Side-chain swaps in a minibinder against a class II aldolase/adducin domain protein

The target was a class II aldolase/adducin N-terminal domain-containing protein.

Target sequence: MDTSILELAWALSSFAICGEGNVSVRDDDSFWMKASGASLTKLGKSEMIACKMTGVPFDSLGLKPSIETGFHAWILREFEDINFVAHTHPTKTMQVLCSEQIYSFADHRLFPDQVVRNGAKSCVVPYAMPGKPLLEQIKKYVTIFVEEYQYFPKLILLENHGIITASSSHKECIASTMMCEKSAEIFIGSKVLGQTNFLTSEQVDEIDKCPSEKHRRKMYQ

Starting binder sequence: KKYISFRAFRRLVRKKFGIKSKQNYKGLLKAMKKLKEMGYDEMLEFLGLSEDDFDDDFFFYLDDLFD

The predicted pose of the binder on its target:
Amino acid sequence: MDTSILELAWALSSFAICGEGNVSVRDDDSFWMKASGASLTKLGKSEMIACKMTGVPFDSLGLKPSIETGFHAWILREFEDINFVAHTHPTKTMQVLCSEQIYSFADHRLFPDQVVRNGAKSCVVPYAMPGKPLLEQIKKYVTIFVEEYQYFPKLILLENHGIITASSSHKECIASTMMCEKSAEIFIGSKVLGQTNFLTSEQVDEIDKCPSEKHRRKMYQ
Amino acid sequence: KKYISFRAFRRLVRKKFGIKSKQNYKGLLKAMKKLKEMGYDEMLEFLGLSEDDFDDDFFFYLDDLFD
């Protein structure tokens, strides 16, 4: 098990309470998943479950997999470049996800580093009951996103629920999650000041395709 | 017994559909849609696979894929 998964959990622990949130890491043709009820705070190796790419555990040793294990398995199985998956409930982001502003937040960008860390656009998944219904919605809307934009979404927004960040590195998952929360706080604050002033589509495209921005992104990893 | 891994299966799909990069997710999604439309038996013939290539976990994956 790549122990960077524990660093990911600890870094994101403030975005989850009471055993909520989950993380997973690829291990060749399998993965390790946070056990149900375990906390991201001080997450240890003994609280990780080895799972097949189907999401079925090899041997849980009395631990129970999360009902959300299915979408971790789907992402890791279907997108070979992804090694880490994180699911959290950042509070300022949750305010956006529980509002009509979710689509405006997903489709627009406020500042350059939001583009660097969360991409040009985010994927919105409409609310579904946790478990298989949510898995089917994630499959549907992530597939639509990849068909439209030709890349895996750096940030997935689950309406009325939380977020998913998935990446080749644990540091990029941390950065994407923290940037989502920072940008949600800024977005909310901008509404207090009046009408939000977004970057134009042309400005976002220039940032997203800029070679020097791609280099800065890698250097931060 | 040598069972096909998920990575080996994806490599085979990419080869059969002429997909050069494993990061071409749009191309792979199109290929998977074509395999689903083809149906299970035709997919096996197209990919040159048989049920002997699959362990129980892969059968579970294929059952979900063609559901």

All structures and effects on binding described here were computed, and none was measured.

The starting binder, the initial reference, was modified through Q23L+Y61L, and its predicted affinity fell. In a binder loop, L23 still touched target D81 but lacked glutamine's hydrogen bond to it. In helix 4, L61 kept contact with target R77 and added T54, while binder K33 lost its salt bridge to target E147. Neither swap could be blamed individually.

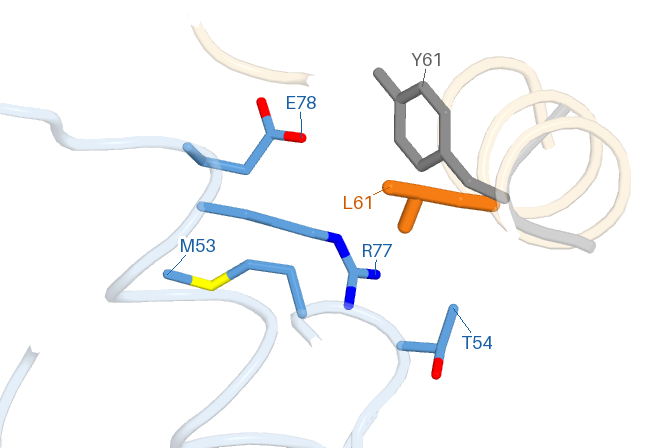
Y61L near target T54 and R77, with the old side chain gray, the new one orange and target residues blue. Throughout, dashed lines are the polar contacts of just the one model drawn; the text goes by what most predictions agree on, which may be fewer bonds.

Under R7L+F60R, modelled binding was essentially unaffected. In helix 1, position 7 exchanged a salt bridge with target D28 for contacts with D29 and E80, and position 60 in helix 4 let go of target T54. New contacts may have compensated, since binder F6 reached target T54 and binder R11 paired with target E80.

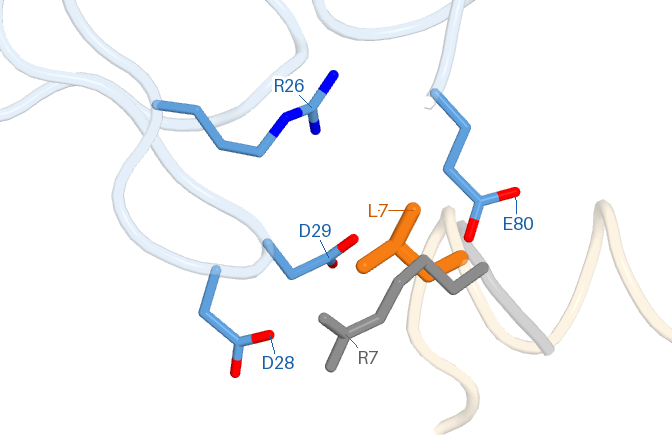
R7L near target D28, D29 and E80.

When R10H+F60S was introduced into the reference, predicted binding improved. In helix 1, R10 had formed a salt bridge with target E78 but lay close to the positive R77. H10 instead hydrogen-bonded to target E78 and the R77 backbone, plausibly relieving repulsion, while S60 made no lasting contact. This variant became the reference.

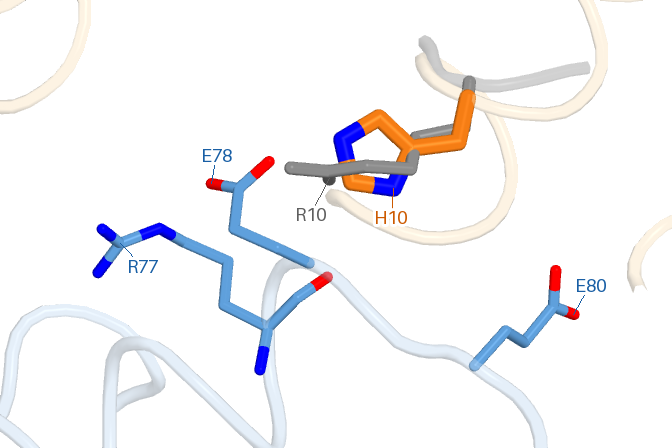
R10H near target R77, E78 and E80.

K26R+L29F, both in helix 2, made for a binder of about the same predicted affinity. R26 added a hydrogen bond to target Q150, and F29 reached target F79 as well as T143 and V146. These gains may have been offset by lost packing between binder Q23 and target D81, and between binder Y25 and target F152. Neither swap was kept.

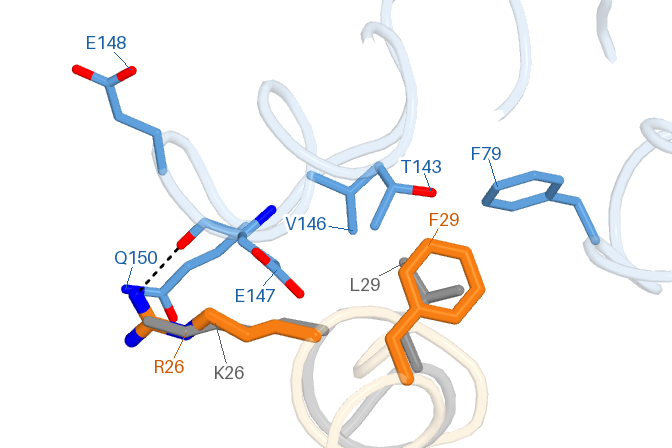
K26R+L29F near target F79, T143, V146, E147 and Q150.

The next variant, R14P+Y25Q, greatly impaired predicted binding. Binder R14 had paired with target E80, and binder Y25 had rested against target F79 and F152 while hydrogen-bonding to the D81 backbone. The variant could not be placed reliably, so disruption of helix 1 by proline and loss of aromatic packing were only possible explanations.

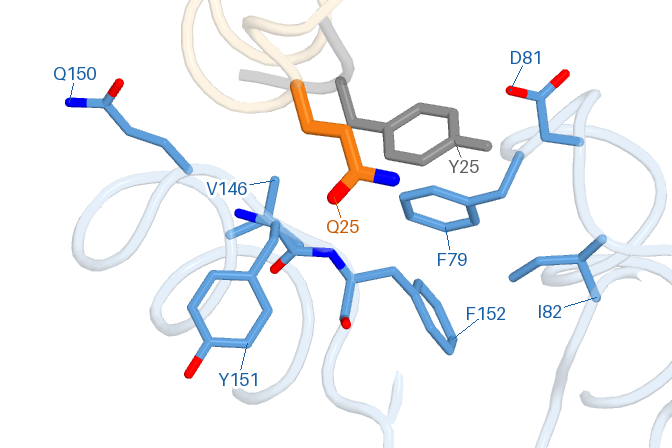
Y25Q, laid onto the earlier design's pose, near target F79, D81 and F152.

For S5N+R7E, the prediction was much weaker binding than the reference. Loop residue N5 made fuller contact with target D29 than serine had. E7, however, lost arginine's salt bridge and hydrogen bond to target D28 and placed a negative charge beside E80. Repulsion from this acidic patch was a likely contributor.

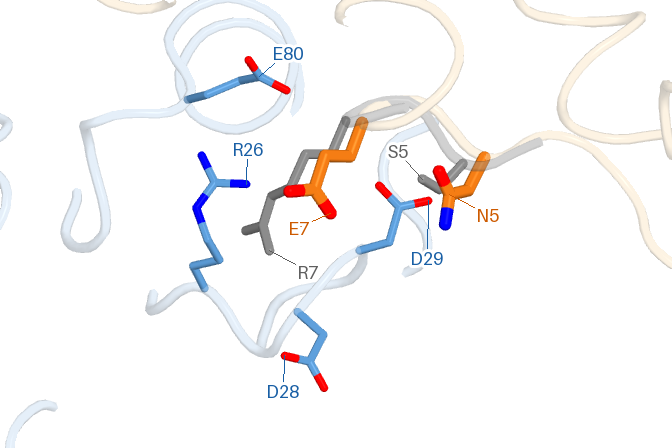
S5N+R7E near target D28, D29 and E80.

The binder was then modified through Y25M+L29S, and its computed affinity fell sharply. No dependable binding arrangement emerged. The swaps removed the ring lying against target F79 and F152 and the leucine covering T143 and V146, which suggested that helix 2 needed its hydrophobic bulk.

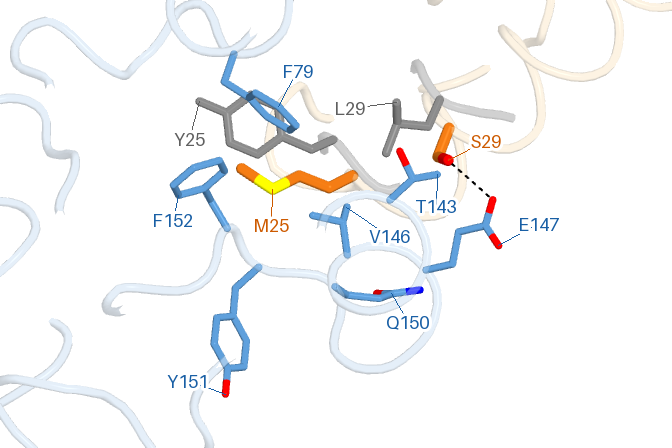
Y25M+L29S near target F79, T143, V146 and F152.

Under H10R+Y61L, predicted binding was far worse. Binder R10 regained its salt bridge to target E78 at the expense of histidine's hydrogen bonds. L61 again touched target T54 and R77, and binder D57 lost packing against target K52. Both variants containing Y61L had fared poorly, hinting at a preference for tyrosine without isolating it.

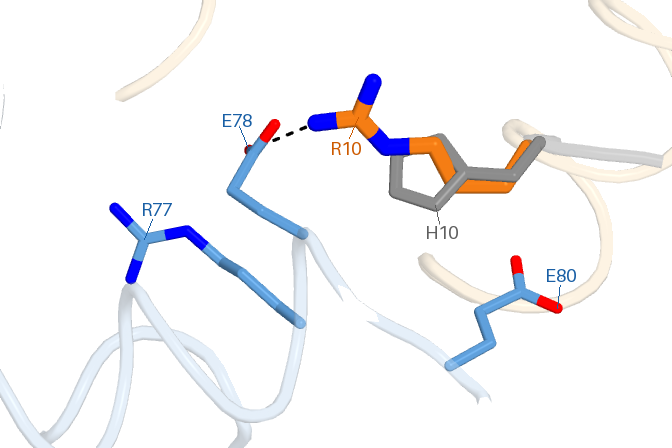
H10R near target R77, E78 and E80.

When S5E+Y25T was introduced, modelled binding weakened greatly, and the binder's position became uncertain. Binder S5 had only grazed target D29, where glutamate might be repelled. Threonine was probably too short to replace tyrosine against target F79 and F152.

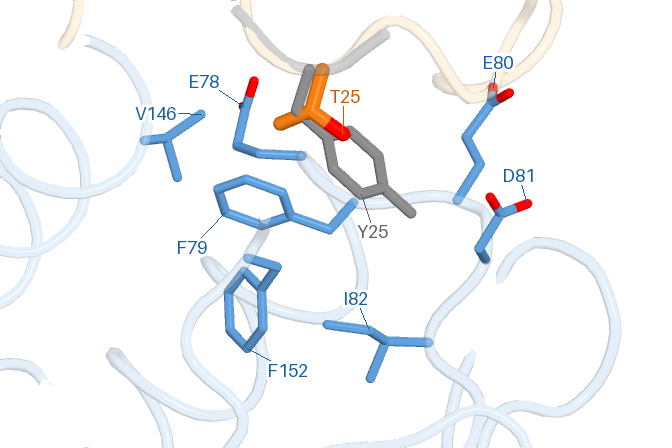
Y25T near target F79, D81 and F152.

R7L+Y61D made for a far poorer predicted binder, with no trustworthy model of the complex. Binder R7 had engaged target D28 and E80, and binder Y61 had lain against target R77. Aspartate might in principle pair with that arginine, but it lacks a ring's reach and flat surface. Either swap could have contributed.

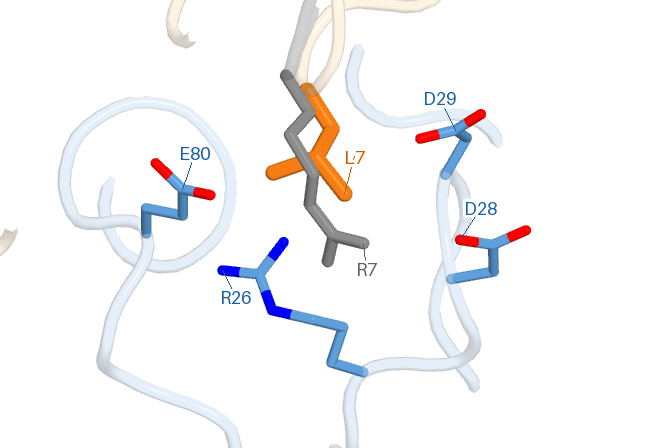
R7L near target R26, D28, D29 and E80.

Another pair, Y25E+K26R, severely hurt predicted binding and left the new contacts unresolved. K26R, beside target E147 and Q150, had been tolerated alongside L29F. Suspicion therefore fell on Y25E, which put a carboxylate where a ring had met target F79 and F152, close to the acidic D81.

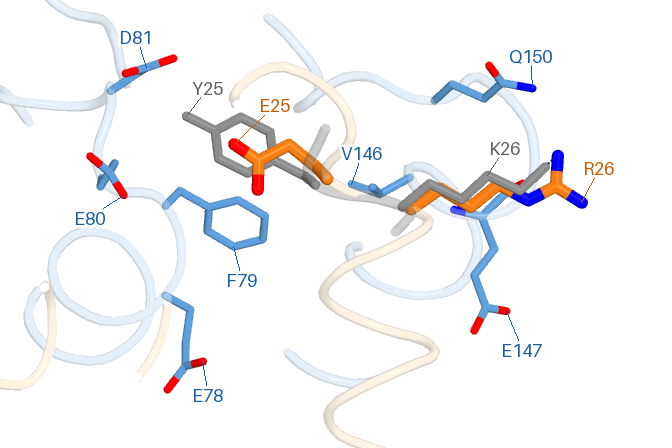
Y25E+K26R near target F79, D81, E147 and Q150.

For Q23L+L29F, the prediction was stronger binding than the reference. F29 again extended the hydrophobic contact to target F79. L23 gave up glutamine's hydrogen bond to target D81, but binder Y25 gained hydrogen bonds to D81 and the target E80 backbone. These gains apparently outweighed the loss of binder H10's hydrogen bonds and of Y25's contact with target F152. Each swap had appeared earlier in a pair that brought no gain, so context seemed to matter. Both were carried into the new reference.

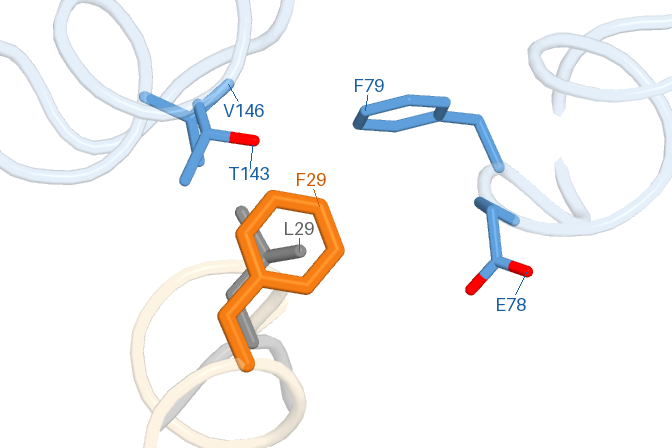
L29F near target F79, T143 and V146.

Modification through F6I+R7N, in helix 1, lowered the expected affinity steeply. I6 retained contact with target M53 and R77 but not T54. N7 hydrogen-bonded to target D29, whereas arginine had formed salt bridges with D28, D29 and E80 in this reference. Lost charge pairing and reduced packing were both plausible causes.

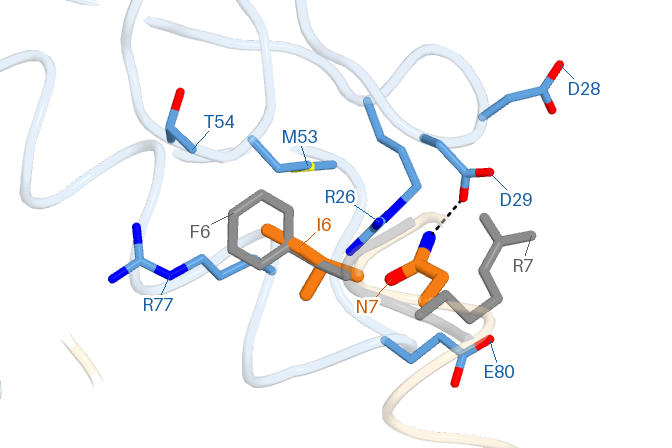
F6I+R7N near target D28, D29, M53, T54, R77 and E80.

Under Y25F+F29Q, computed binding was much worse, and the binder could not be positioned with confidence. Phenylalanine kept the ring at position 25 but lacked the hydrogen-bonding hydroxyl. Glutamine put a polar group where F29 had covered target F79, T143 and V146. The two effects could not be separated.

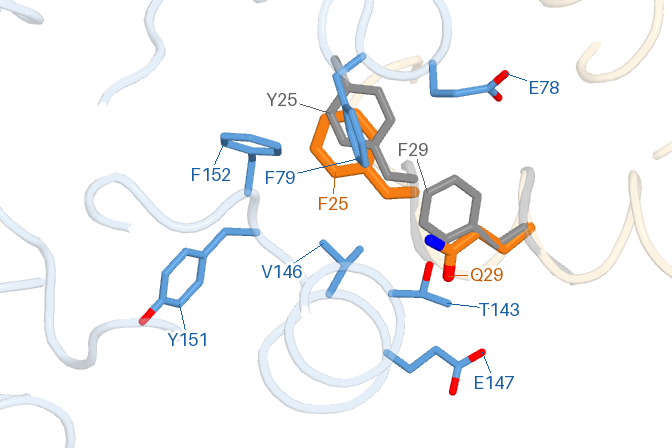
Y25F+F29Q near target F79, T143, V146 and F152.

When M32K+S60L was introduced, predicted binding improved. In helix 2, M32 had made no persistent contact, whereas K32 formed a salt bridge with target E78. L60 only brushed target T54, which binder F6 no longer touched, and binder D64 gained a salt bridge to target K139. Better charge pairing was a reasonable explanation, and the variant became the reference.

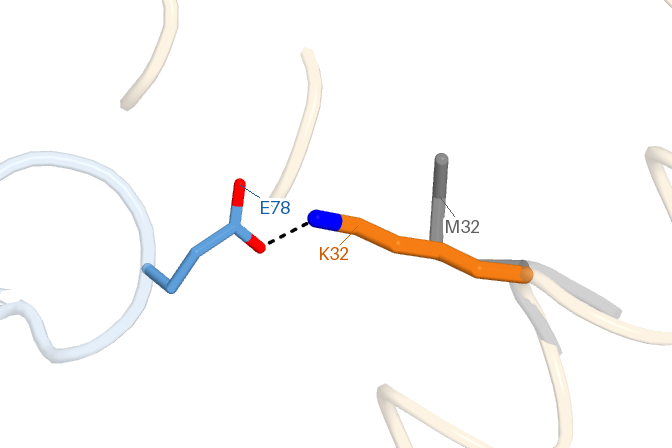
M32K near target E78.

S5Q+R7L made for a much weaker binder in the prediction. Q5 touched target D29, as serine had. L7 stayed against target E80 and hydrogen-bonded through its backbone to D29, but lost the salt bridge to D28. That loss was the evident difference, although R7L had been tolerated with F60R in the starting design, perhaps because other contacts had compensated there.

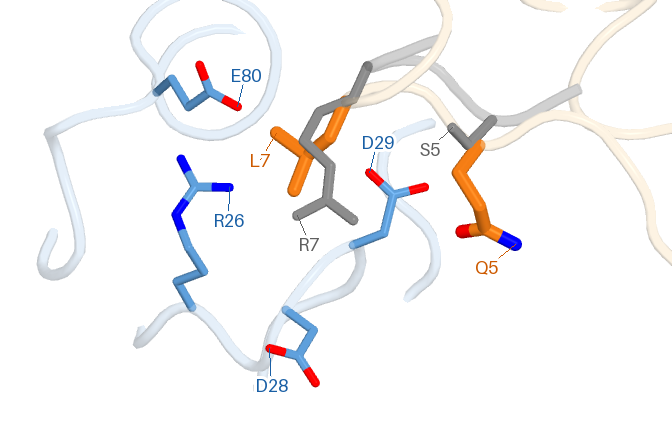
S5Q+R7L near target D28, D29 and E80.

The aromatic exchange F29Y+Y61F greatly hurt modelled binding. Y29 still lay against target F79, T143 and V146, and F61 against target R77. Elsewhere, binder R7 lost contact with target E80, while binder S21 and L23 reached target M219. These contacts did not explain so large a decline.

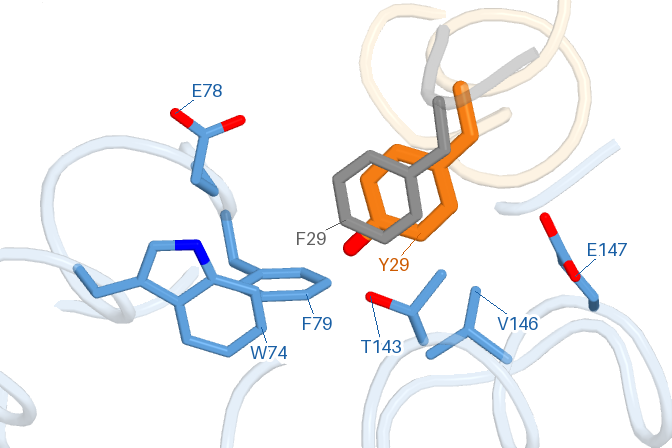
F29Y near target F79, T143 and V146.

The best design overall carried R10H+Q23L+L29F+M32K+F60L and was predicted, with a confidently modelled interface, to bind far better than the starting binder.

Final binder sequence: KKYISFRAFHRLVRKKFGIKSKLNYKGLFKAKKKLKEMGYDEMLEFLGLSEDDFDDDFFLYLDDLFD

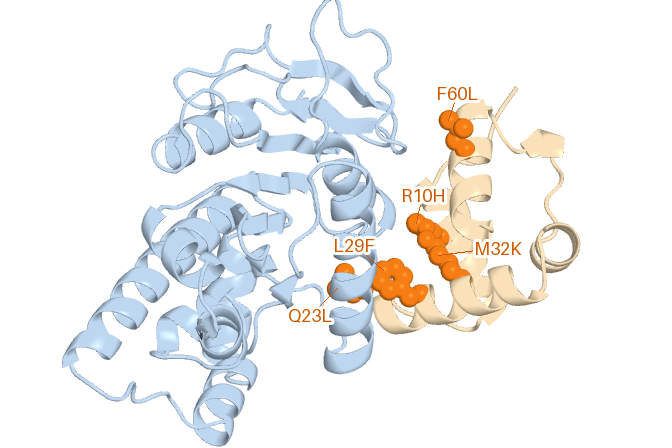
The whole final complex, with the target pale blue, the binder pale orange and the side chains that differ from the start as orange spheres.

Taken together, the predictions favored an aromatic center on binder helix 2, with Y25 packing against target F79 and hydrogen-bonding at E80 and D81, and F29 covering target F79, T143 and V146. Leucine at binder position 23 suited this arrangement, and binder K26 held target E147 and Q150. Around it, they favored positive side chains facing acidic ones, with binder R7, R14 and K32 meeting target D28, E80 and E78, respectively. Histidine appeared preferable at binder position 10, where target E78 adjoins the positive R77. Binder F6 and Y61 supplied rings against target R77, and binder D64 paired with target K139, whereas position 60 seemed permissive.

The predictions disfavored every variant that replaced binder Y25 or Y61 or put a polar group at position 29, even tyrosine's hydroxyl, along with most that removed R7. They also argued against acidic side chains facing the target's acidic loops. Because all swaps were made in pairs, these preferences for single positions remained inferences.